Nanobody mutations against a DUF2500 family protein from Lachnospiraceae

Target sequence: MTICYIYVSFIISKIKKKEGKIMKLTMNANYLNRESKPGIKDPNKINYTVLFMQGTDTVTLYTTEQVFNNLEIVPPMTECKVSLDYNSQYRSLRLMDVQPIKK

Starting nanobody, numbered sequentially like the target: EVQLVESGGGLVQAGGSLRLSCAASGSTLSDSSNRWYRQAPGKQRELVASIWTNGVAKYVDSVKGRFTISRDNAENTLYLQMNSLKPEDTAVYYCWDFDPKYTYKSYWGQGTQVTVSS

The predicted pose of the binder on its target:
């Protein structure tokens, strides 16, 4: 009884640690371009990427189909508020939202 | 569950105006990215206008200066004011709702017919 409870609590604690930690980040950046390409490992899966610029620096970010599609009507060089999820376990960024900045 | 109900379509003469409404339930439009799409007979559905959570609106070239997308957060309703209507604006108009913050899901309304006669 006691040993089983201890093992269950230990397993639950390890599962929670493996979920990783998501840090929510935001930045302002100029939208430049977007691209969709078939996945290398699975051509039936589409990878969506968006390119942003701050000053002379650029970053390419992976995103979802819905966020990618939300940029359809946004002109290049539009300043946007960019919302990112940072996964600290994998040290990876994912684009979660893009909003053109109000004039 | 999200439901979107369009209304305000009808028959109008060229040069006239219509205001479309899209009443939302199960979704808070102030937290949403919203769009109007349209589909003419035998054509693919096409984007007309977008509005983001911060109120920025963007339009396709064919409707710029004639159409206005807006939102009433108190009534949880999306609008499309259509002025200077042309026969080529004849289509079924659909509202679209996307949650970019919590669910990352999108929803479609059932559509409302707009017919512009010469």
């Amino acid at each position: 009884m006691t040993i089983c409870y201890i093992y269950v609590s230990f397993i639950i604690s390890k599962i929670k640690k493996k979920e990783g930690k998501i840090m929510k980040l935001t930045m302002n950046a100029n939208y430049l371009n977007r691209e969709s390409k078939p996945g290398i490992k699975d051509p039936n899966k589409i990878n969506y990427t968006v390119l942003f610029m701050q000053g002379t620096d650029t970053v390419t970010l992976y995103t979802t189909e819905q966020v990618f599609n939300n940029l359809e009507i946004v002109p290049p060089m539009t300043e946007c508020k960019v919302s990112l999820d940072y996964n600290s376990q994998y040290r990876s960024l994912r684009l979660m939202d893009v909003q053109p900045i109000k004039k | 569950e999200v439901q979107l109900v369009e209304s305000g379509g009808g028959l109008v003469q060229a040069g006239g105006s219509l205001r479309l409404s899209c009443a939302a339930s199960g979704s808070t439009l102030s937290d949403s990215s919203n769009r109007w799409y349209r589909q003419a007979p035998g054509k693919q559905r096409e984007l007309v206008a977008s509005i983001w959570t911060n109120g920025v609106a963007k339009y396709v070239d064919s409707v710029k200066g004639r159409f206005t997308i807006s939102r009433d957060n108190a009534e949880n309703t999306l609008y499309l004011q259509m002025n200077s209507l042309k026969p080529e604006d004849t289509a079924v108009y659909y509202c679209w709702d996307f949650d970019p913050k919590y669910t990352y899901k999108s929803y479609w309304g059932q559509g409302t017919q707009v017919t512009v006669s010469s």

Nothing here was measured: the structures were predicted, and every statement about binding was inferred from them.

1. N54Y with S106H greatly underperformed the starting design in silico. In that parent, CDR2 residue N54 hydrogen-bonded to the backbone of target P100, and CDR3 residue S106 to target Q66. With aromatic rings replacing both small polar groups, no reliable complex emerged, and neither mutation could be singled out.

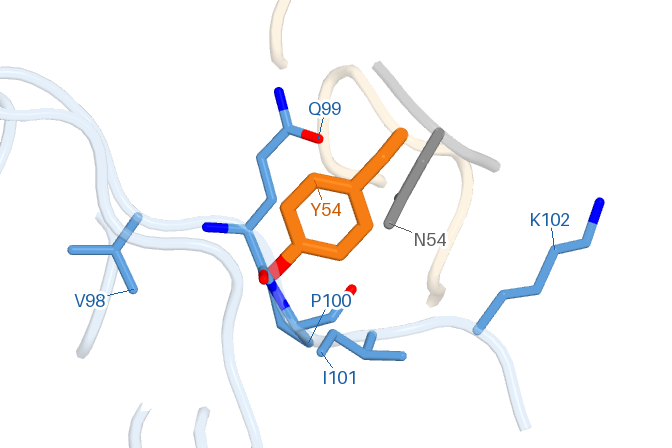
N54Y overlaid on the earlier pose near target Q99, P100 and I101, with the old side chain gray, the new one orange and target residues blue. These views use one predicted model apiece and draw its polar contacts as dashes; a bond that most other predictions lack is treated as absent in the text.

2. S106H alone was more likely to bind, by the model, and became the parent. The histidine made no stable target contact, but binder R35 in CDR1 took up hydrogen bonding and packing with target Q66, and binder N54 settled against target Q99. Binder S33 and R35 lost bonds to target N70, and binder P100 left target D97. Any benefit was probably indirect.

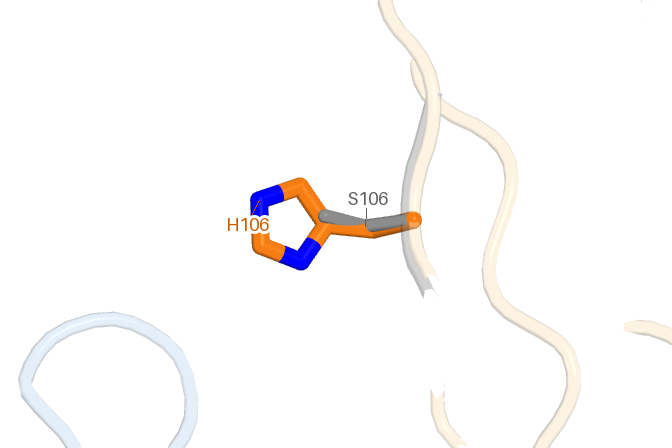
S106H, with the old binder overlaid on the new pose and no target residue close enough to draw.

3. W52Y with K58M, both in CDR2, underperformed by a wide margin in silico. W52 had lain against target N70, I73, V74, Q99 and P100 and bonded to the V98 backbone. The smaller tyrosine bonded to the N70 backbone but packed only on N70 and P100, suggesting poorer coverage of this partly hydrophobic surface. M58 kept the lysine's contacts.

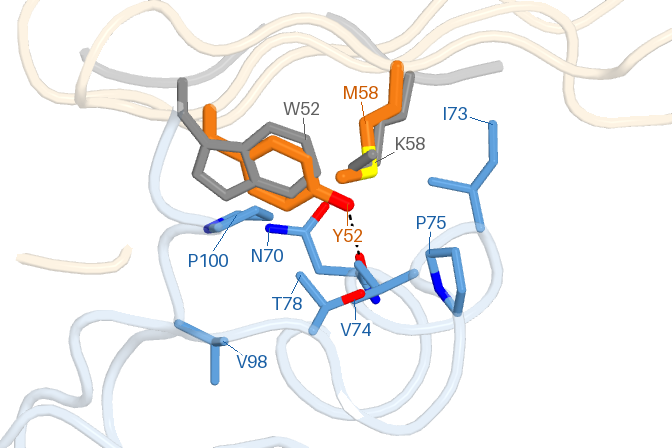
W52Y and K58M with target N70, I73, V74, P75 and P100.

4. K58M alone was less likely to bind, by the model. Methionine, like lysine, lay against the nonpolar target residues I73, V74, P75 and P100, so local packing did not explain the decline. Binder R35, however, traded target Q66 for N69 and N70, while binder H106 bonded to Q66. The milder setback suggested that W52Y had added to the loss in design 3.

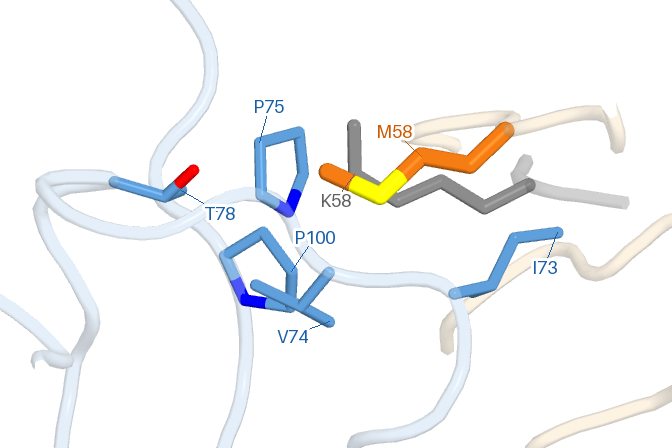
K58M with target I73, V74, P75, T78 and P100.

5. K58H with Y104H fell far below the parent in silico. K58 had covered the target's I73–P75 loop, and Y104 in CDR3 had rested on target M96. Histidine has neither lysine's flexible reach nor tyrosine's hydrophobic area, but without a dependable pose these remained only possible causes.

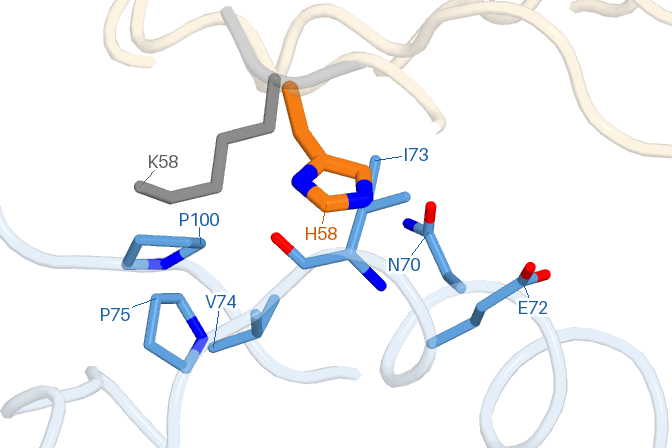
K58H overlaid on the earlier pose near target I73, V74, P75 and P100.

6. T53I made binding much less likely, by the model. The CDR2 threonine had hydrogen-bonded to target Q99, and the mutant could not be placed with confidence. Isoleucine removed the hydroxyl and added nonpolar bulk, a combination that may have suited the neighboring amide poorly.

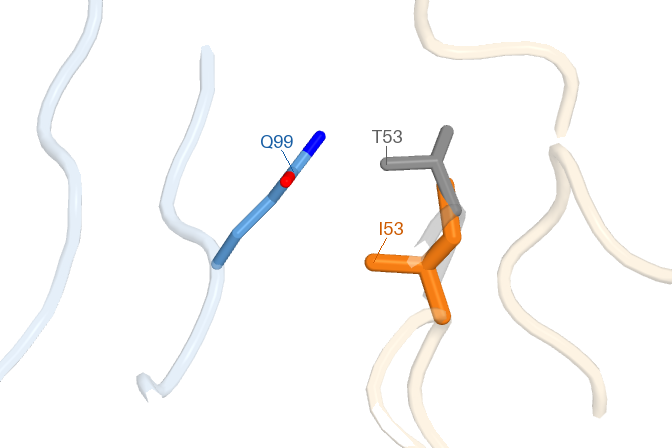
T53I beside target Q99.

7. S50R with V56I, both in CDR2, underperformed badly in silico. S50 had bonded to target N70, and V56 had touched target P100 and K102. Both replacements were larger, so crowding was plausible, but no credible complex was available to show it.

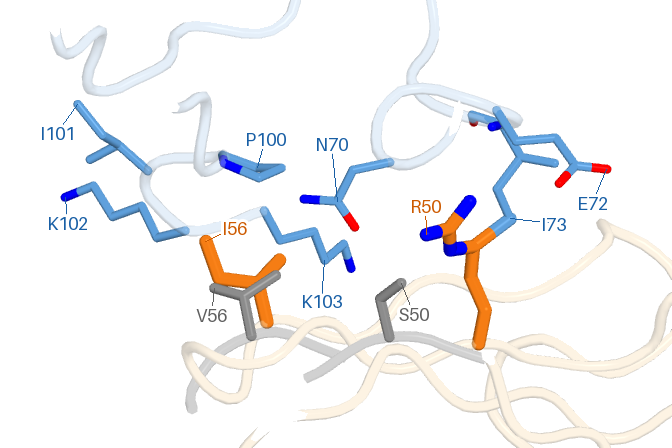
S50R and V56I with target N70, I73, P100 and K102.

8. T53A with K58M was less likely to bind than the parent, by the model. Alanine lost the hydrogen bond to target Q99 and only grazed it. M58 preserved the loop packing, and binder R35 again moved from target Q66 to N69 and N70. Since K58M alone had also lost ground, the alanine's own cost was unclear.

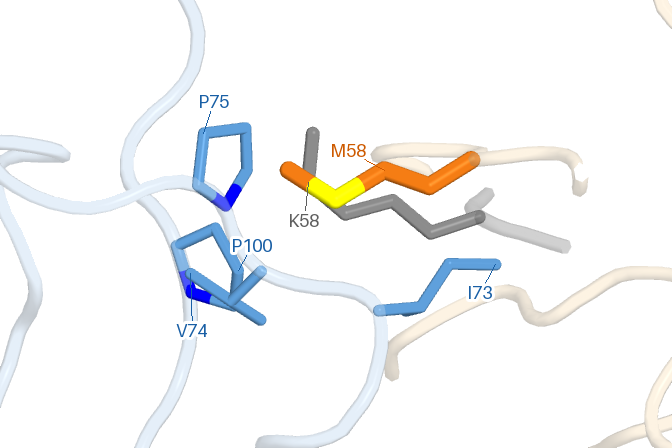
K58M with target I73, V74, P75 and P100.

9. N54Y with K58M strongly outperformed the parent in silico, and both were carried forward. Y54 gave up the bond to the target P100 backbone and lay against K81 and Q99, whose side chains offer methylene groups to an aromatic ring. M58 retained its packing. Binder T53 added packing and a backbone bond to target Q99, while binder R35 left target Q66 for the N70 backbone. On this same background, each mutation had done worse alone (designs 1 and 4), so the gain appeared to require the pair.

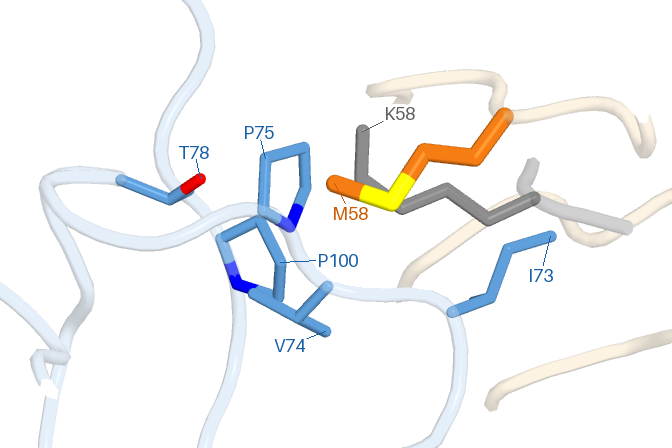
K58M beside target I73, V74, P75, T78 and P100.

10. P100G, in the binder's CDR3, underperformed the new parent in silico. Proline had packed against target D97, which glycine scarcely reached. A new bond from binder S33 to target Q99 did not compensate. Losing the ring may also have loosened the loop.

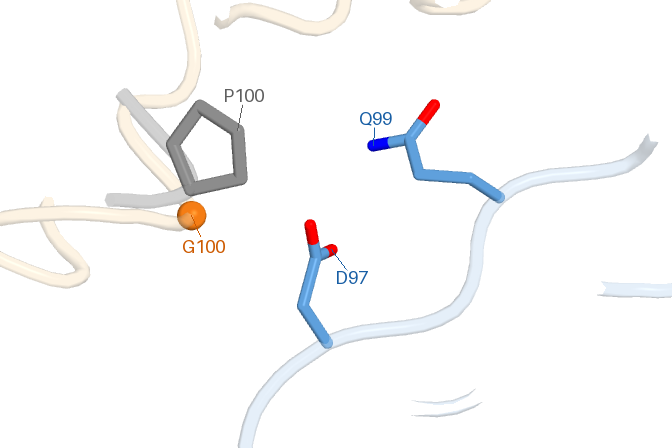
Binder P100G with target D97 and Q99.

11. Y54S with Y104S was far less likely to bind, by the model. S54 restored a bond to the target P100 backbone but lost the packing on K81 and Q99. S104 kept neither the tyrosine's bond to target K24 nor its contact with M96. The lost aromatic surface probably mattered, although the two positions were not separated.

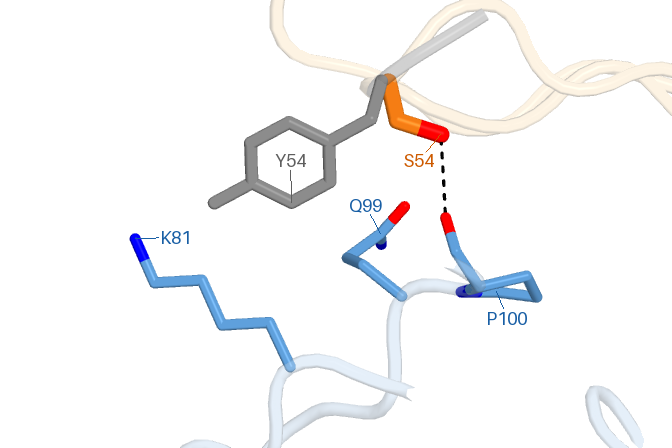
Y54S with target K81, Q99 and P100.

12. R35P with F98Y underperformed sharply in silico. R35 had packed on target N70 and bonded to its backbone, while F98 in CDR3 had leaned on target Q66. The pose became uncertain. Proline cannot donate arginine's hydrogen bonds and can distort a strand, making it the likelier, though unisolated, cause.

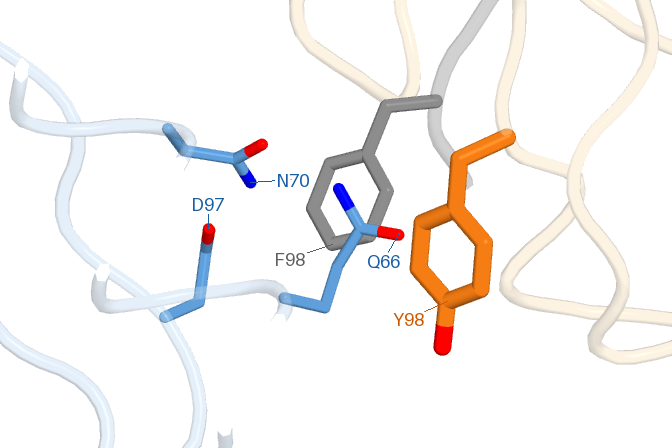
F98Y overlaid on the earlier pose near target Q66, N70 and D97.

13. With F98P and Y104W, binding was much less likely, by the model. F98 had met target Q66, and Y104 had engaged target K24 and M96. No trustworthy pose remained. Proline removed an aromatic ring and constrained the backbone, while tryptophan added bulk and lacked the hydroxyl, so either could have disturbed CDR3.

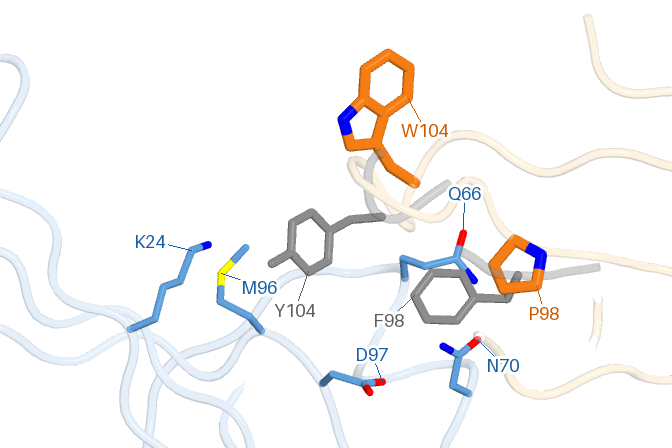
F98P and Y104W overlaid on the earlier pose near target K24, Q66, M96 and D97.

14. S50D with G55T lagged far behind the parent in silico and gave no convincing complex. S50 had only brushed target I73, and G55 had no lasting contact, so lost interactions explained little. A charge beside isoleucine, or a branched residue in the CDR2 turn, might have been unfavorable.

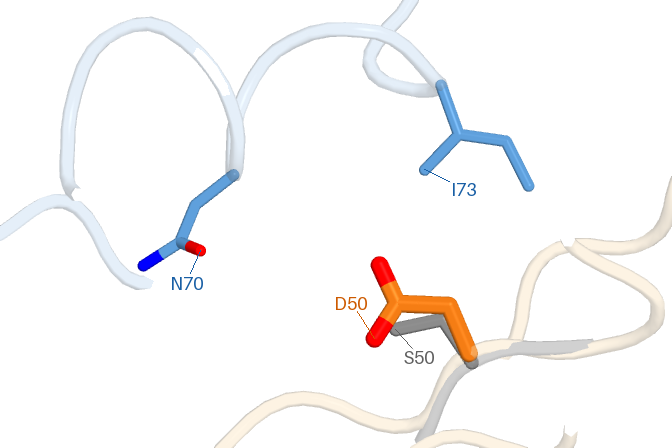
S50D overlaid on the earlier pose near target N70 and I73.

15. T53V with Y54G was less likely to bind, by the model. Valine, similar in shape to threonine, kept the backbone bond and packing with target Q99 but lost the side-chain bond. Glycine abandoned the tyrosine's contacts with target K81 and Q99. Both losses could have contributed, and binder S33 bonding to Q99 did not offset them.

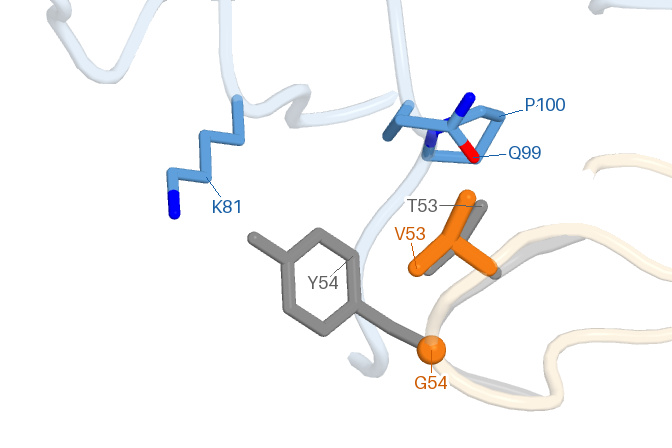
T53V and Y54G with target K81, Q99 and P100.

16. Binder P100A underperformed heavily in silico. Alanine still packed on target D97, and binder S33 gained a bond to target Q99, so the contacts did not explain the drop. Together with the glycine result, it suggested that proline mattered for shaping CDR3.

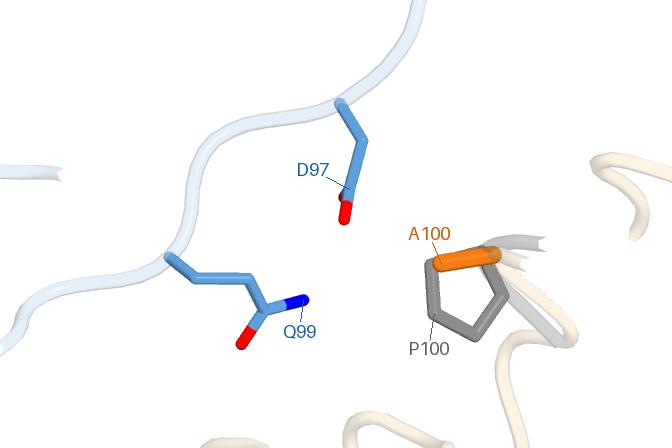
Binder P100A with target D97 and Q99.

17. S33T with F98Y outperformed the parent in silico and replaced it. In CDR1, T33 hydrogen-bonded to target Q99, which serine had hardly touched. Y98 packed on target Q66 as phenylalanine had. Threonine may have held its hydroxyl more steadily, but S33 had made that bond in losing designs, and neither mutation was tested alone. Tolerance of Y98 here strengthened the suspicion against R35P in design 12.

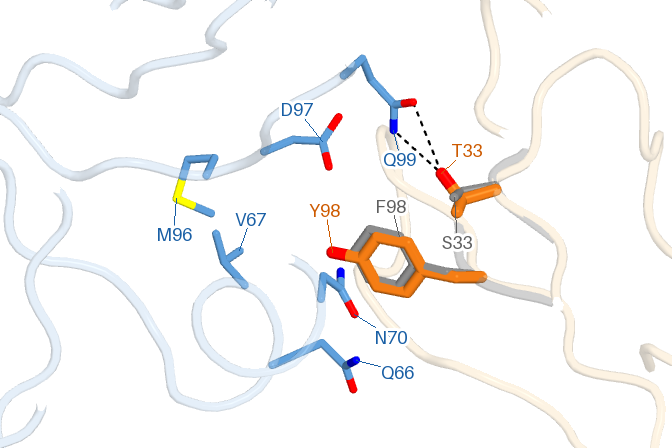
S33T and F98Y with target Q66, N70, D97 and Q99.

18. W52V with T53Y was much less likely to bind, by the model, and lacked a reliable pose. W52 had spanned target N70, V74, Q99 and P100, and T53 had bonded to and packed on Q99. Valine probably covered too little of this surface, while tyrosine may have crowded the glutamine.

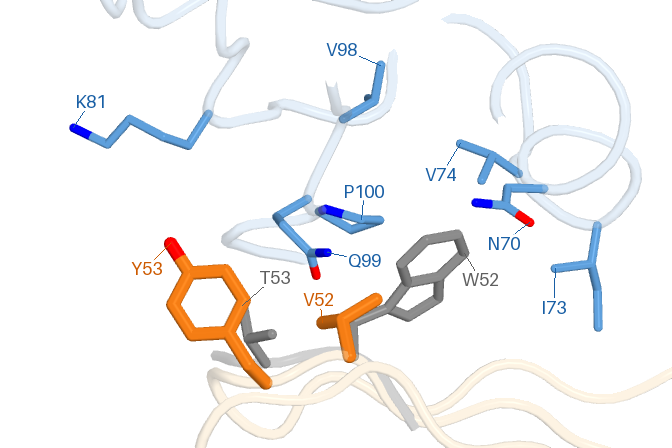
W52V and T53Y overlaid on the earlier pose near target N70, V74, Q99 and P100.

19. T53N with Y98M underperformed substantially in silico. Asparagine kept threonine's interactions with target Q99, whereas methionine exchanged firm packing on target Q66 for glancing contacts. Binder W52 also lost target Q99, and binder P100 lost target D97. This hinted that position 98 needed its ring, without excluding a cost from T53N.

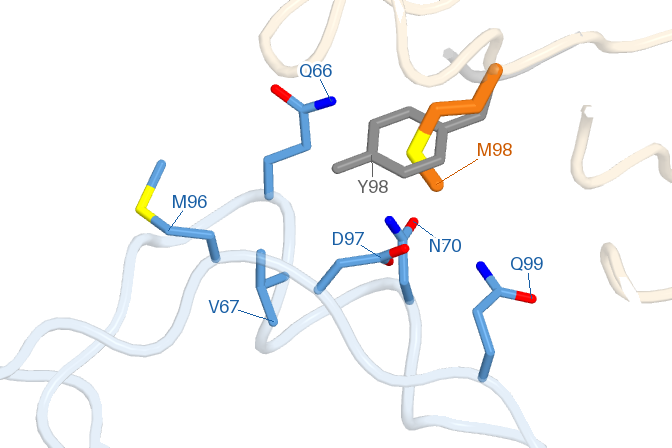
Y98M with target Q66, N70, D97 and Q99.

The best overall was design 17, carrying S33T, N54Y, K58M, F98Y and S106H. It had a confidently predicted interface and greatly outperformed the starting nanobody in silico.

Final sequence: EVQLVESGGGLVQAGGSLRLSCAASGSTLSDSTNRWYRQAPGKQRELVASIWTYGVAMYVDSVKGRFTISRDNAENTLYLQMNSLKPEDTAVYYCWDYDPKYTYKHYWGQGTQVTVSS

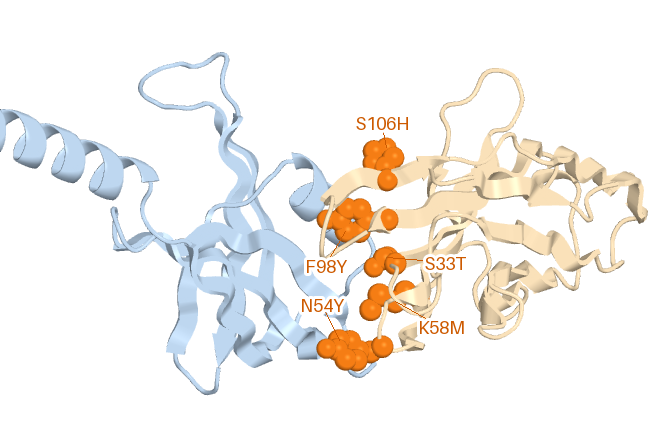
The final complex, with the target pale blue, the binder pale orange and side chains differing from the start as orange spheres.

The predictions favored a binder centered on target Q99, with small hydrogen-bonding side chains at binder positions 33 and 53 and large aromatics at 52 and 54. W52 extended to target N70, V74 and P100, and Y54 to K81 and I101. Nonpolar binder residues L47, V56 and M58 covered the target's I73–P75 and P100–K102 stretches, with M58 and Y54 favored only together. Along the target helix, the preferred design placed binder R35 at N70 and the rings of Y98 and H106 at Q66. On the neighboring strand, it kept binder P100 against target D97 and binder Y104 against target M96.

The predictions argued against replacing binder P100 with glycine or alanine, or T53 with isoleucine. On less certain evidence from paired mutations, they also disfavored shrinking W52, Y54 or Y104, placing proline at 35 or 98, removing the ring at 98, and introducing charge at 50.